Sequence changes in a nanobody designed against HypA

The target is hydrogenase maturation factor HypA from Bacteroidota.

Target sequence: MHELSIALGIVKIAEDETAKAKATSVTKIELEIGVLSGIELDSLNFIWESAIKDTVLEFAEKEIVVIKGKGKCVDCDTEFEMENLFDPCPYCQSYFKAILQGKELRVKALEVI

Starting nanobody, numbered sequentially along the chain: EVQLLESGGGEVQPGGSLRLSCAASGFTISDYIMSWYRQAPGKQREWVSTISYSGITDYAESVKGRFTISRDNAKNTLYLQMSSLRAEDTAVYYCAKIDIFSPDGELHFDFYWGQGTLVTVKP

In silico complex, binder last:
Amino acid sequence: MHELSIALGIVKIAEDETAKAKATSVTKIELEIGVLSGIELDSLNFIWESAIKDTVLEFAEKEIVVIKGKGKCVDCDTEFEMENLFDPCPYCQSYFKAILQGKELRVKALEVI
Amino acid sequence: EVQLLESGGGEVQPGGSLRLSCAASGFTISDYIMSWYRQAPGKQREWVSTISYSGITDYAESVKGRFTISRDNAKNTLYLQMSSLRAEDTAVYYCAKIDIFSPDGELHFDFYWGQGTLVTVKP
């Protein structure tokens, strides 16, 4: 489901940016993916080769930087690492938190030729 | 304007088959990522299947081997062939057009939804 749509979205962005640069292919793509994004990396990696075939990304090196989840408890003001979006504050068990990072889904950089 | 009109829902016995259709207007379906989603009573909307602009397909694990997504570009219509239906497949089924854009390097997805068609698999 979601992972194929994500891979196809990345291909679309890479093709648009490659065309803007008047280049022909991508040699490296750098992605930032947050642990709270809901993206299953194993699933994304599994379908990646099918999604990039015959595209500007077909021969590109892929680098994924995983961004740790971080929240701030609204009730006790503690910052804490999060592995799941619904994790409660580990100190006071509140479910009310601000998400500081971990929802990223970003094409950070492209190297083209 | 973008319009998506689902049809083909109805009541069916367990093990039965249905074919859902989604007639699209205002855009060419082969230029976009098209998906089926479903929503059972009291549940969140969940992904069922996706077809890419190049024809690559994928399915939720719960429907693999039973459902087939396809399209007819001449009729600008998306299909979902459902077979071996089970009670847990009972839901309103939605056709979706997915737009992708990245104004700041972050991927964004806009979903355009149809009105849905009800599928009921008798217990």
């Amino acid at each position: 489901m979601h992972e194929l749509s994500i891979a196809l979205g990345i291909v679309k962005i890479a093709e648009d940016e490659t065309a803007k640069a008047k280049a022909t292919s991508v040699t490296k793509i750098e992605l930032e993916i947050g642990v709270l994004s809901g993206i299953e990396l194993d699933s994304l990696n599994f379908i990646w080769e099918s999604a990039i075939k015959d595209t500007v990304l077909e021969f590109a090196e892929k680098e994924i930087v995983v961004i740790k989840g971080k929240g701030k408890c609204v009730d006790c003001d503690t910052e804490f690492e999060m592995e799941n979006l619904f994790d409660p504050c580990p100190y006071c068990q509140s479910y009310f938190k601000a998400i500081l990072q971990g929802k990223e889904l970003r094409v950070k950089a492209l190297e083209v030729i | 304007e973008v319009q998506l009109l689902e049809s083909g829902g109805g009541e069916v016995q367990p093990g039965g088959s249905l074919r859902l259709s989604c007639a699209a207007s205002g855009f060419t379906i082969s230029d976009y990522i098209m998906s089926w989603y479903r929503q059972a009573p009291g549940k969140q909307r969940e992904w069922v299947s996706t077809i890419s602009y190049s024809g690559i397909t994928d399915y939720a694990e719960s429907v693999k081997g039973r459902f087939t997504i396809s399209r007819d570009n001449a009729k600008n219509t998306l299909y979902l062939q459902m077979s071996s239906l089970r009670a847990e497949d009972t839901a309103v089924y939605y056709c979706a057009k997915i737009d992708i854009f990245s104004p700041d390097g972050e991927l964004h997805f806009d979903f355009y939804w149809g009105q849905g068609t009800l599928v009921t698999v008798k217990p």

All structures here are predictions, and every binding outcome is inferred from them rather than measured.

1. The S52T mutant is expected to be a weaker binder than the starting nanobody, which remains the working design. Binder Ser52, in CDR2, lies against Leu8 on a target helix, and with threonine there the complex has no reliable predicted arrangement. Threonine keeps the hydroxyl and adds only a methyl group, which suggests that space beside the helix is tight.

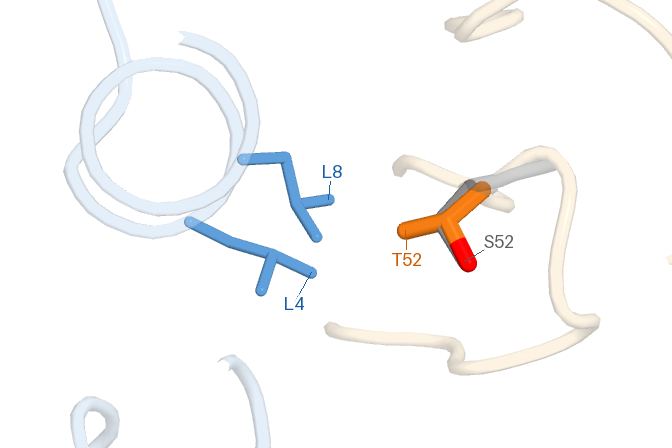
S52T, with the old side chain in gray, the new one in orange and target Leu4 and Leu8 in blue. Each close-up shows one of several predicted models, with close polar atoms joined by dashes; the text follows the consensus of the predictions, so the two can differ.

2. Combining E106L and L107Q in CDR3 gives a much weaker predicted binder, and neither change is kept. Binder Glu106 forms a salt bridge with target Arg106 and a hydrogen bond to the backbone of target Leu105. Binder Leu107 sits among target Gly9, Ile10, Ile13 and Leu105, making a backbone hydrogen bond with the last. The mutant cannot be placed with confidence. Burying a polar glutamine in this hydrophobic patch is a plausible cost, although the two effects are not separated.

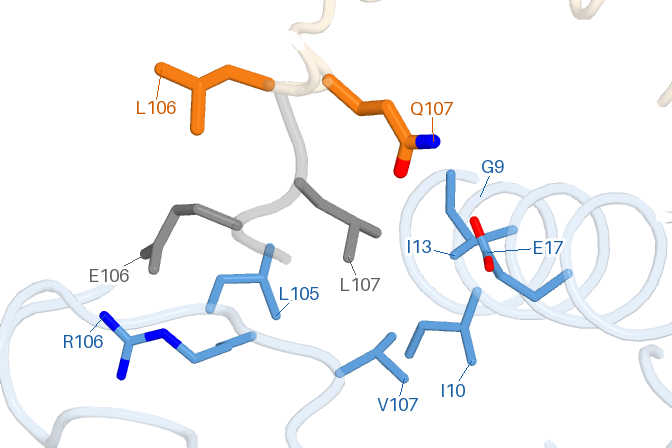
E106L and L107Q overlaid on the earlier pose, with target Gly9, Ile10, Ile13, Leu105 and Arg106.

3. With L107I, predicted binding is about the same, and the working design retains leucine. The isoleucine preserves the backbone hydrogen bond to target Leu105 and contact with target Ile10, but exchanges target Gly9 and Ile13 for Val107. Elsewhere, binder Tyr53 gains a hydrogen bond to the backbone of target Leu8, and binder Ile100 reaches target Lys12. The patch seems to accept either aliphatic shape.

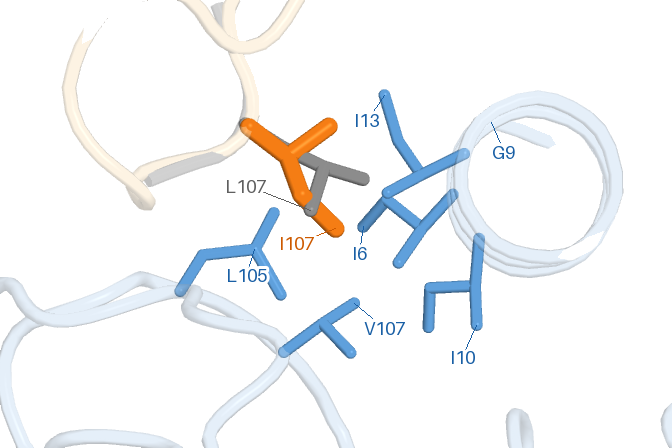
L107I among target Gly9, Ile10, Ile13, Leu105 and Val107.

4. The mutant carrying S52V, Y53I and I100Y is expected to be a far weaker binder and is set aside. In the working design, Ser52 contacts target Leu8, Tyr53 grazes target Leu8 and Lys12, and CDR3 Ile100 rests on target Gly9. No dependable binding mode emerges for the mutant. A branched valine or a large tyrosine could crowd the helix, but no single change can be blamed.

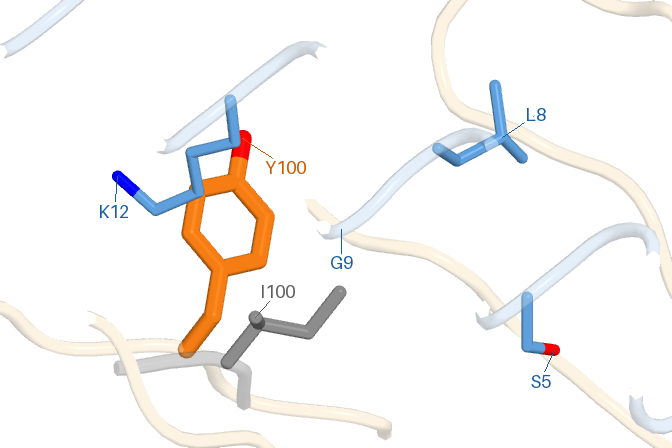
I100Y overlaid on the earlier pose, with target Ser5, Leu8, Gly9 and Lys12.

5. Together, I56Q, S102F and L107F sharply weaken predicted binding, so the working design stands. Binder Ile56, in CDR2, only brushes target Ser50 and Ala51, while binder Ser102 and Leu107 both meet target Ile13. The mutant's position on the target is uncertain. Two phenyl rings around the same isoleucine may be more than the site can hold, though the glutamine could also contribute.

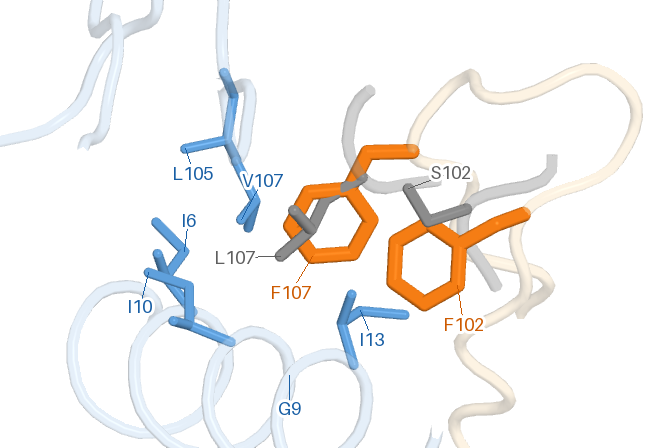
S102F and L107F overlaid on the earlier pose, with target Gly9, Ile10, Ile13 and Leu105.

6. T57I is expected to make neither a stronger nor a weaker binder, and it is not adopted. Threonine and isoleucine at this CDR2 position both make only glancing contact with target Leu4, so the added hydrophobic surface probably has little to cover.

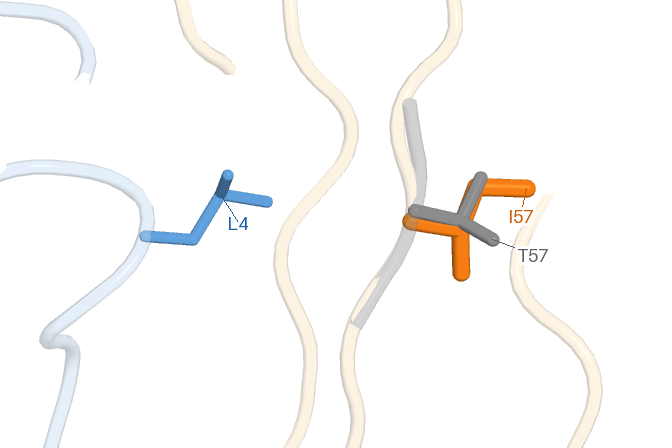
T57I beside target Leu4.

7. For S52Y, the expectation is a much weaker binder, and serine stays. The serine's contact with target Leu8 gives way to a complex that cannot be modelled reliably. Every larger residue tried at binder position 52, alone or in combination, has this result, consistent with a site that needs a small side chain.

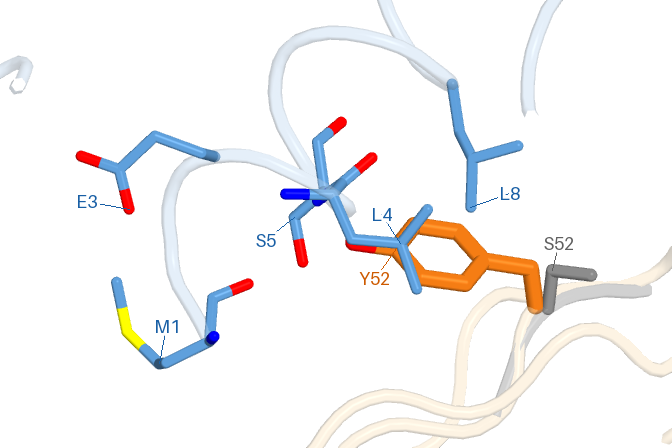
S52Y overlaid on the earlier pose, with target Met1, Glu3, Leu4, Ser5 and Leu8.

8. The E106R mutant is expected to be a stronger binder and becomes the working design. Binder Glu106 contacts target Glu104 and Leu105, hydrogen bonds to the latter's backbone and pairs with target Arg106. The new arginine gives up these interactions and lies against target Arg106, bringing two positive charges close together. Arginines can stack, but the contacts do not explain the gain. They do suggest that the salt bridge is dispensable.

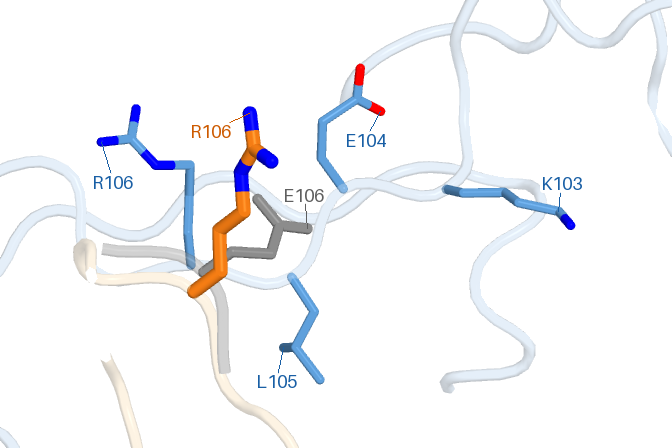
E106R with target Lys103, Glu104, Leu105 and Arg106.

9. On this new background, Y53W yields a weaker predicted binder and is not retained. Tyrosine and tryptophan at this CDR2 position both lean on target Leu8. The indole is larger and lacks the hydroxyl, yet it finds no additional partner, and the contacts offer no clear reason for the decline.

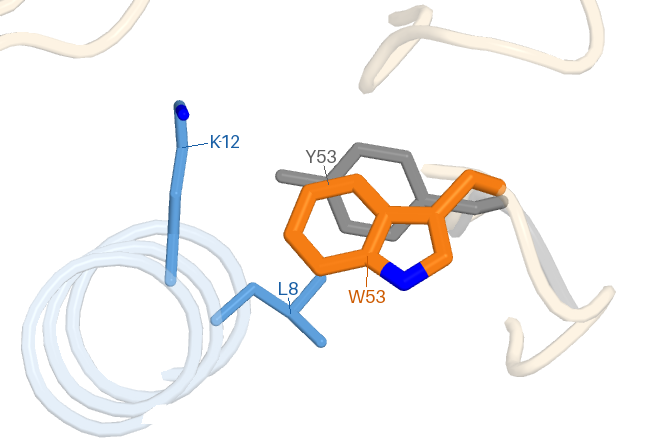
Y53W beside target Leu8 and Lys12.

10. G105E is expected to produce a far weaker binder, leaving the working design as it is. Binder Gly105, in CDR3, makes a backbone hydrogen bond with Val107 on a target strand. Glutamate preserves this bond and adds contact with target Arg106, without forming a salt bridge. One possible cost is a carboxylate held at the interface with no compensating charge pair.

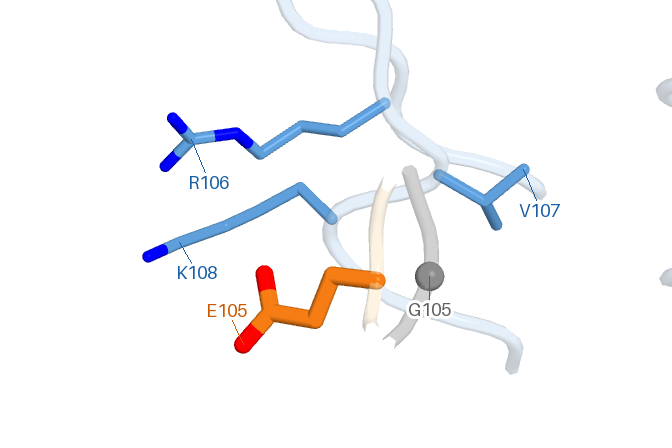
G105E with target Arg106, Val107 and Lys108.

11. The D104G change lowers predicted binding strength, and the working design keeps aspartate. Either residue at this CDR3 position makes only marginal contact with target Arg106, so direct contacts do not account for the result. Glycine removes a negative charge and frees the backbone, either of which might matter in this version of the loop.

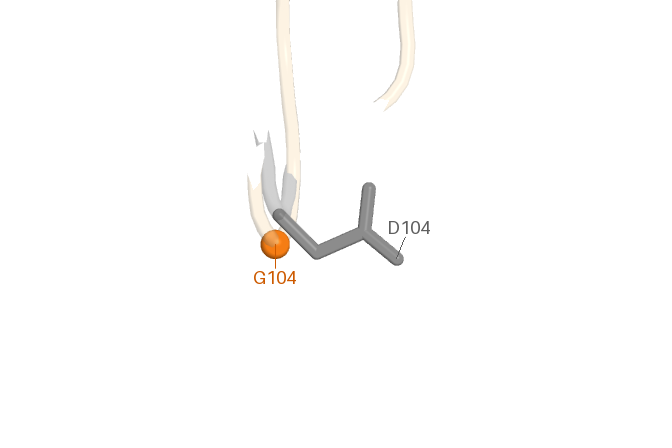
D104G, with no target residue near enough to be drawn.

12. Pairing T28A with Y53W is expected to give a weaker binder, and both changes are dropped. Binder position 28, in CDR1, has no persistent target contact as threonine or alanine. Tryptophan again takes over the tyrosine's contact with target Leu8. The outcome resembles that of Y53W alone, with no sign that the alanine compensates.

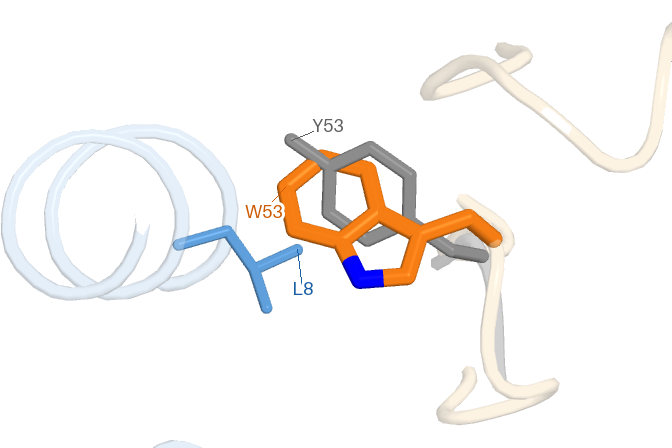
Y53W beside target Leu8.

13. A mutant with G105L and D110E, both in CDR3, is predicted to bind more weakly and is not carried forward. The new leucine keeps the backbone hydrogen bond to target Val107 and adds packing against that residue and target Glu17. Meanwhile, binder Leu107 loses contact with target Ile10. Binder position 110 has no steady target partner with either acidic side chain. The loss could reflect shifted packing or an indirect effect of the longer glutamate on the loop.

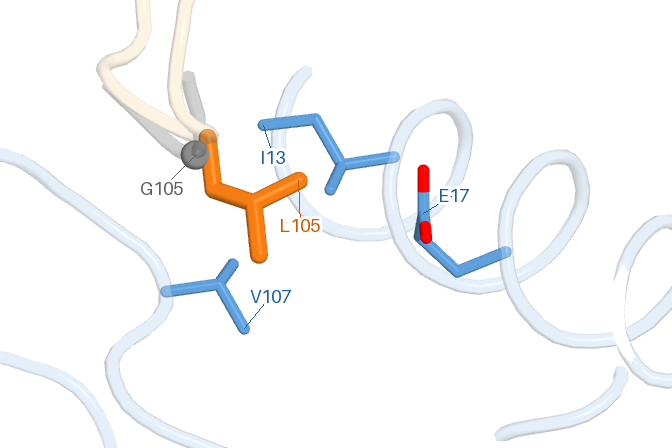
G105L with target Ile13, Glu17 and Val107.

14. After F111V, the nanobody is expected to be a much weaker binder, so phenylalanine remains. Binder Phe111, in CDR3, covers target Met1, which the shorter valine hardly reaches. Binder Ile98 picks up a contact with that methionine, evidently without making up the difference. The ring may help by burying hydrophobic surface or by supporting the shape of CDR3.

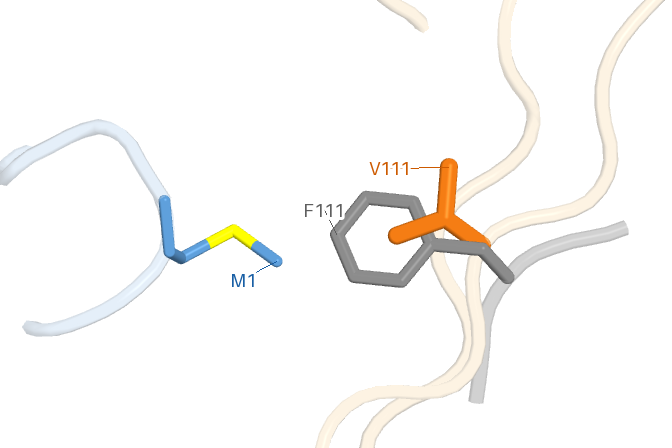
F111V beside target Met1.

15. T50I brings a large drop in predicted binding and is discarded. Binder Thr50, in CDR2, sits against target Leu4, whereas the isoleucine mutant has no well-defined placement on the target. Although a hydrophobic residue might seem suited to a leucine partner, the extra bulk or the missing hydroxyl probably disturbs a close fit.

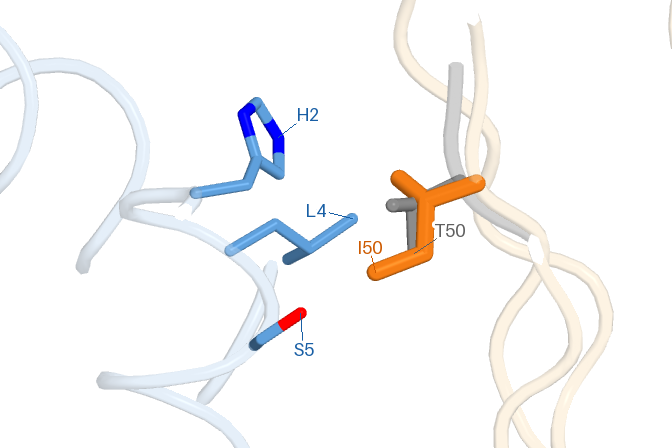
T50I with target His2, Leu4 and Ser5.

16. When Y53W and G105L are combined, a stronger binder is expected, and both changes enter the working design. Binder Trp53 maintains the contact with target Leu8. Binder Leu105 retains glycine's backbone hydrogen bond to target Val107 and adds packing against target Glu17 and Val107, while binder Leu107 again loses target Ile10. Leucine plausibly suits the nonpolar surface of the valine. However, the same contacts appear in mutants 9 and 13, both predicted to be weaker, so they do not explain the reversal. The two changes may cooperate, or D110E may have masked a benefit of G105L, which is not tested alone.

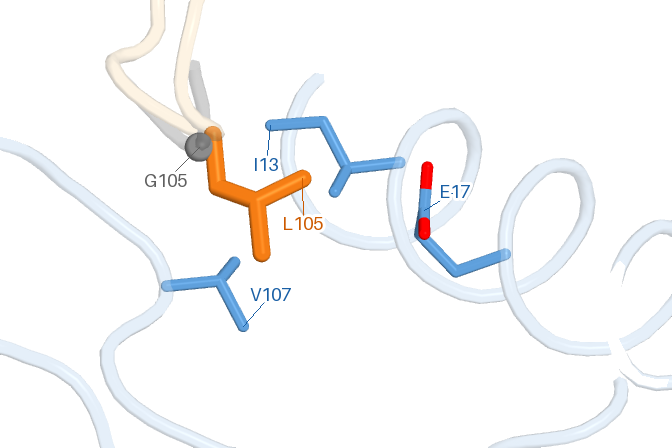
G105L shown against target Ile13, Glu17 and Val107.

17. The combination of I56L, D104G and R106E is expected to be a stronger binder and replaces the working design. Binder Ile56 contacts target Leu4, and leucine extends this to target Ser50, spanning two helices. Binder position 104 has no steady target contact before or after. The restored binder Glu106 lies against target Arg106, removing the like-charge pairing without recovering the original salt bridge, and binder Phe111 loses its contact with target Met1. Broader packing and reduced repulsion are both plausible contributors, but neither is isolated. Since mutants 8 and 11 favor arginine at 106 and aspartate at 104, those preferences either depend on neighboring residues or are outweighed here.

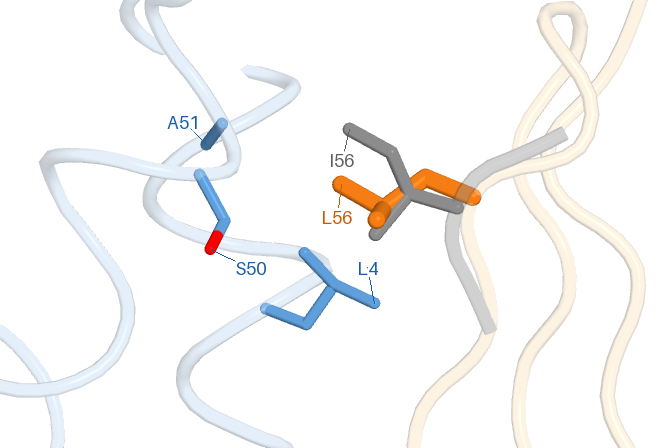
I56L with target Leu4, Ser50 and Ala51.

Mutant 17 is the best design overall. It differs from the starting nanobody by Y53W, I56L, D104G and G105L, has a confidently modelled interface and is expected to be a far stronger binder than the start.

Final sequence: EVQLLESGGGEVQPGGSLRLSCAASGFTISDYIMSWYRQAPGKQREWVSTISWSGLTDYAESVKGRFTISRDNAKNTLYLQMSSLRAEDTAVYYCAKIDIFSPGLELHFDFYWGQGTLVTVKP

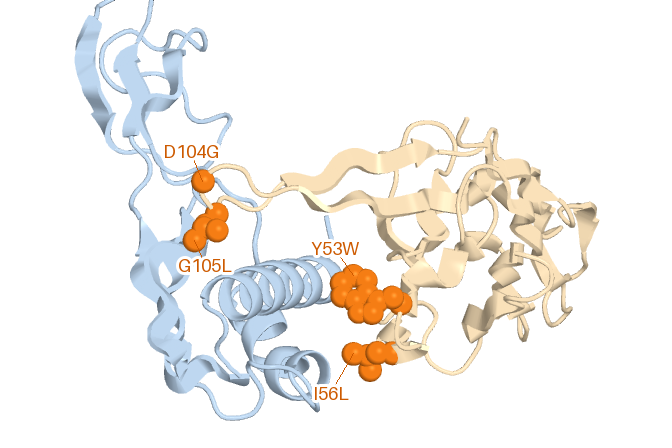
The final complex, with the target in pale blue, the binder in pale orange and side chains that differ from the start as orange spheres.

The predictions favor a largely hydrophobic binder surface that covers the target's N-terminal helix and pairs with the nearby strand. Binder Thr50, Leu56 and Asp58 surround target Leu4, binder Ile33, Ser52 and Trp53 meet target Leu8, and framework Trp47 contacts target His2. In CDR3, Phe109 covers target Ser5 and Ile6, Ile100 covers target Gly9 and Lys12, and Ser102 meets target Ile13. Backbone hydrogen bonds join binder Leu105 to target Val107 and binder Leu107 to target Leu105.

The favored binder side chains are small at positions 50 and 52, aliphatic at 107, where leucine and isoleucine are comparable, and phenylalanine at 111, even though its target contact does not persist. Leucine at 105 is favored together with tryptophan at 53, and leucine at 56 together with glycine at 104 and glutamate at 106. A salt bridge from position 106 appears unnecessary. The predictions disfavor added bulk at 50 or 52, glutamate at 105 and valine at 111, and, less certainly, a polar or aromatic residue at 107. Changes at binder positions 53 and 104 to 106 are best judged in combination, because their predicted outcomes vary with the changes that accompany them.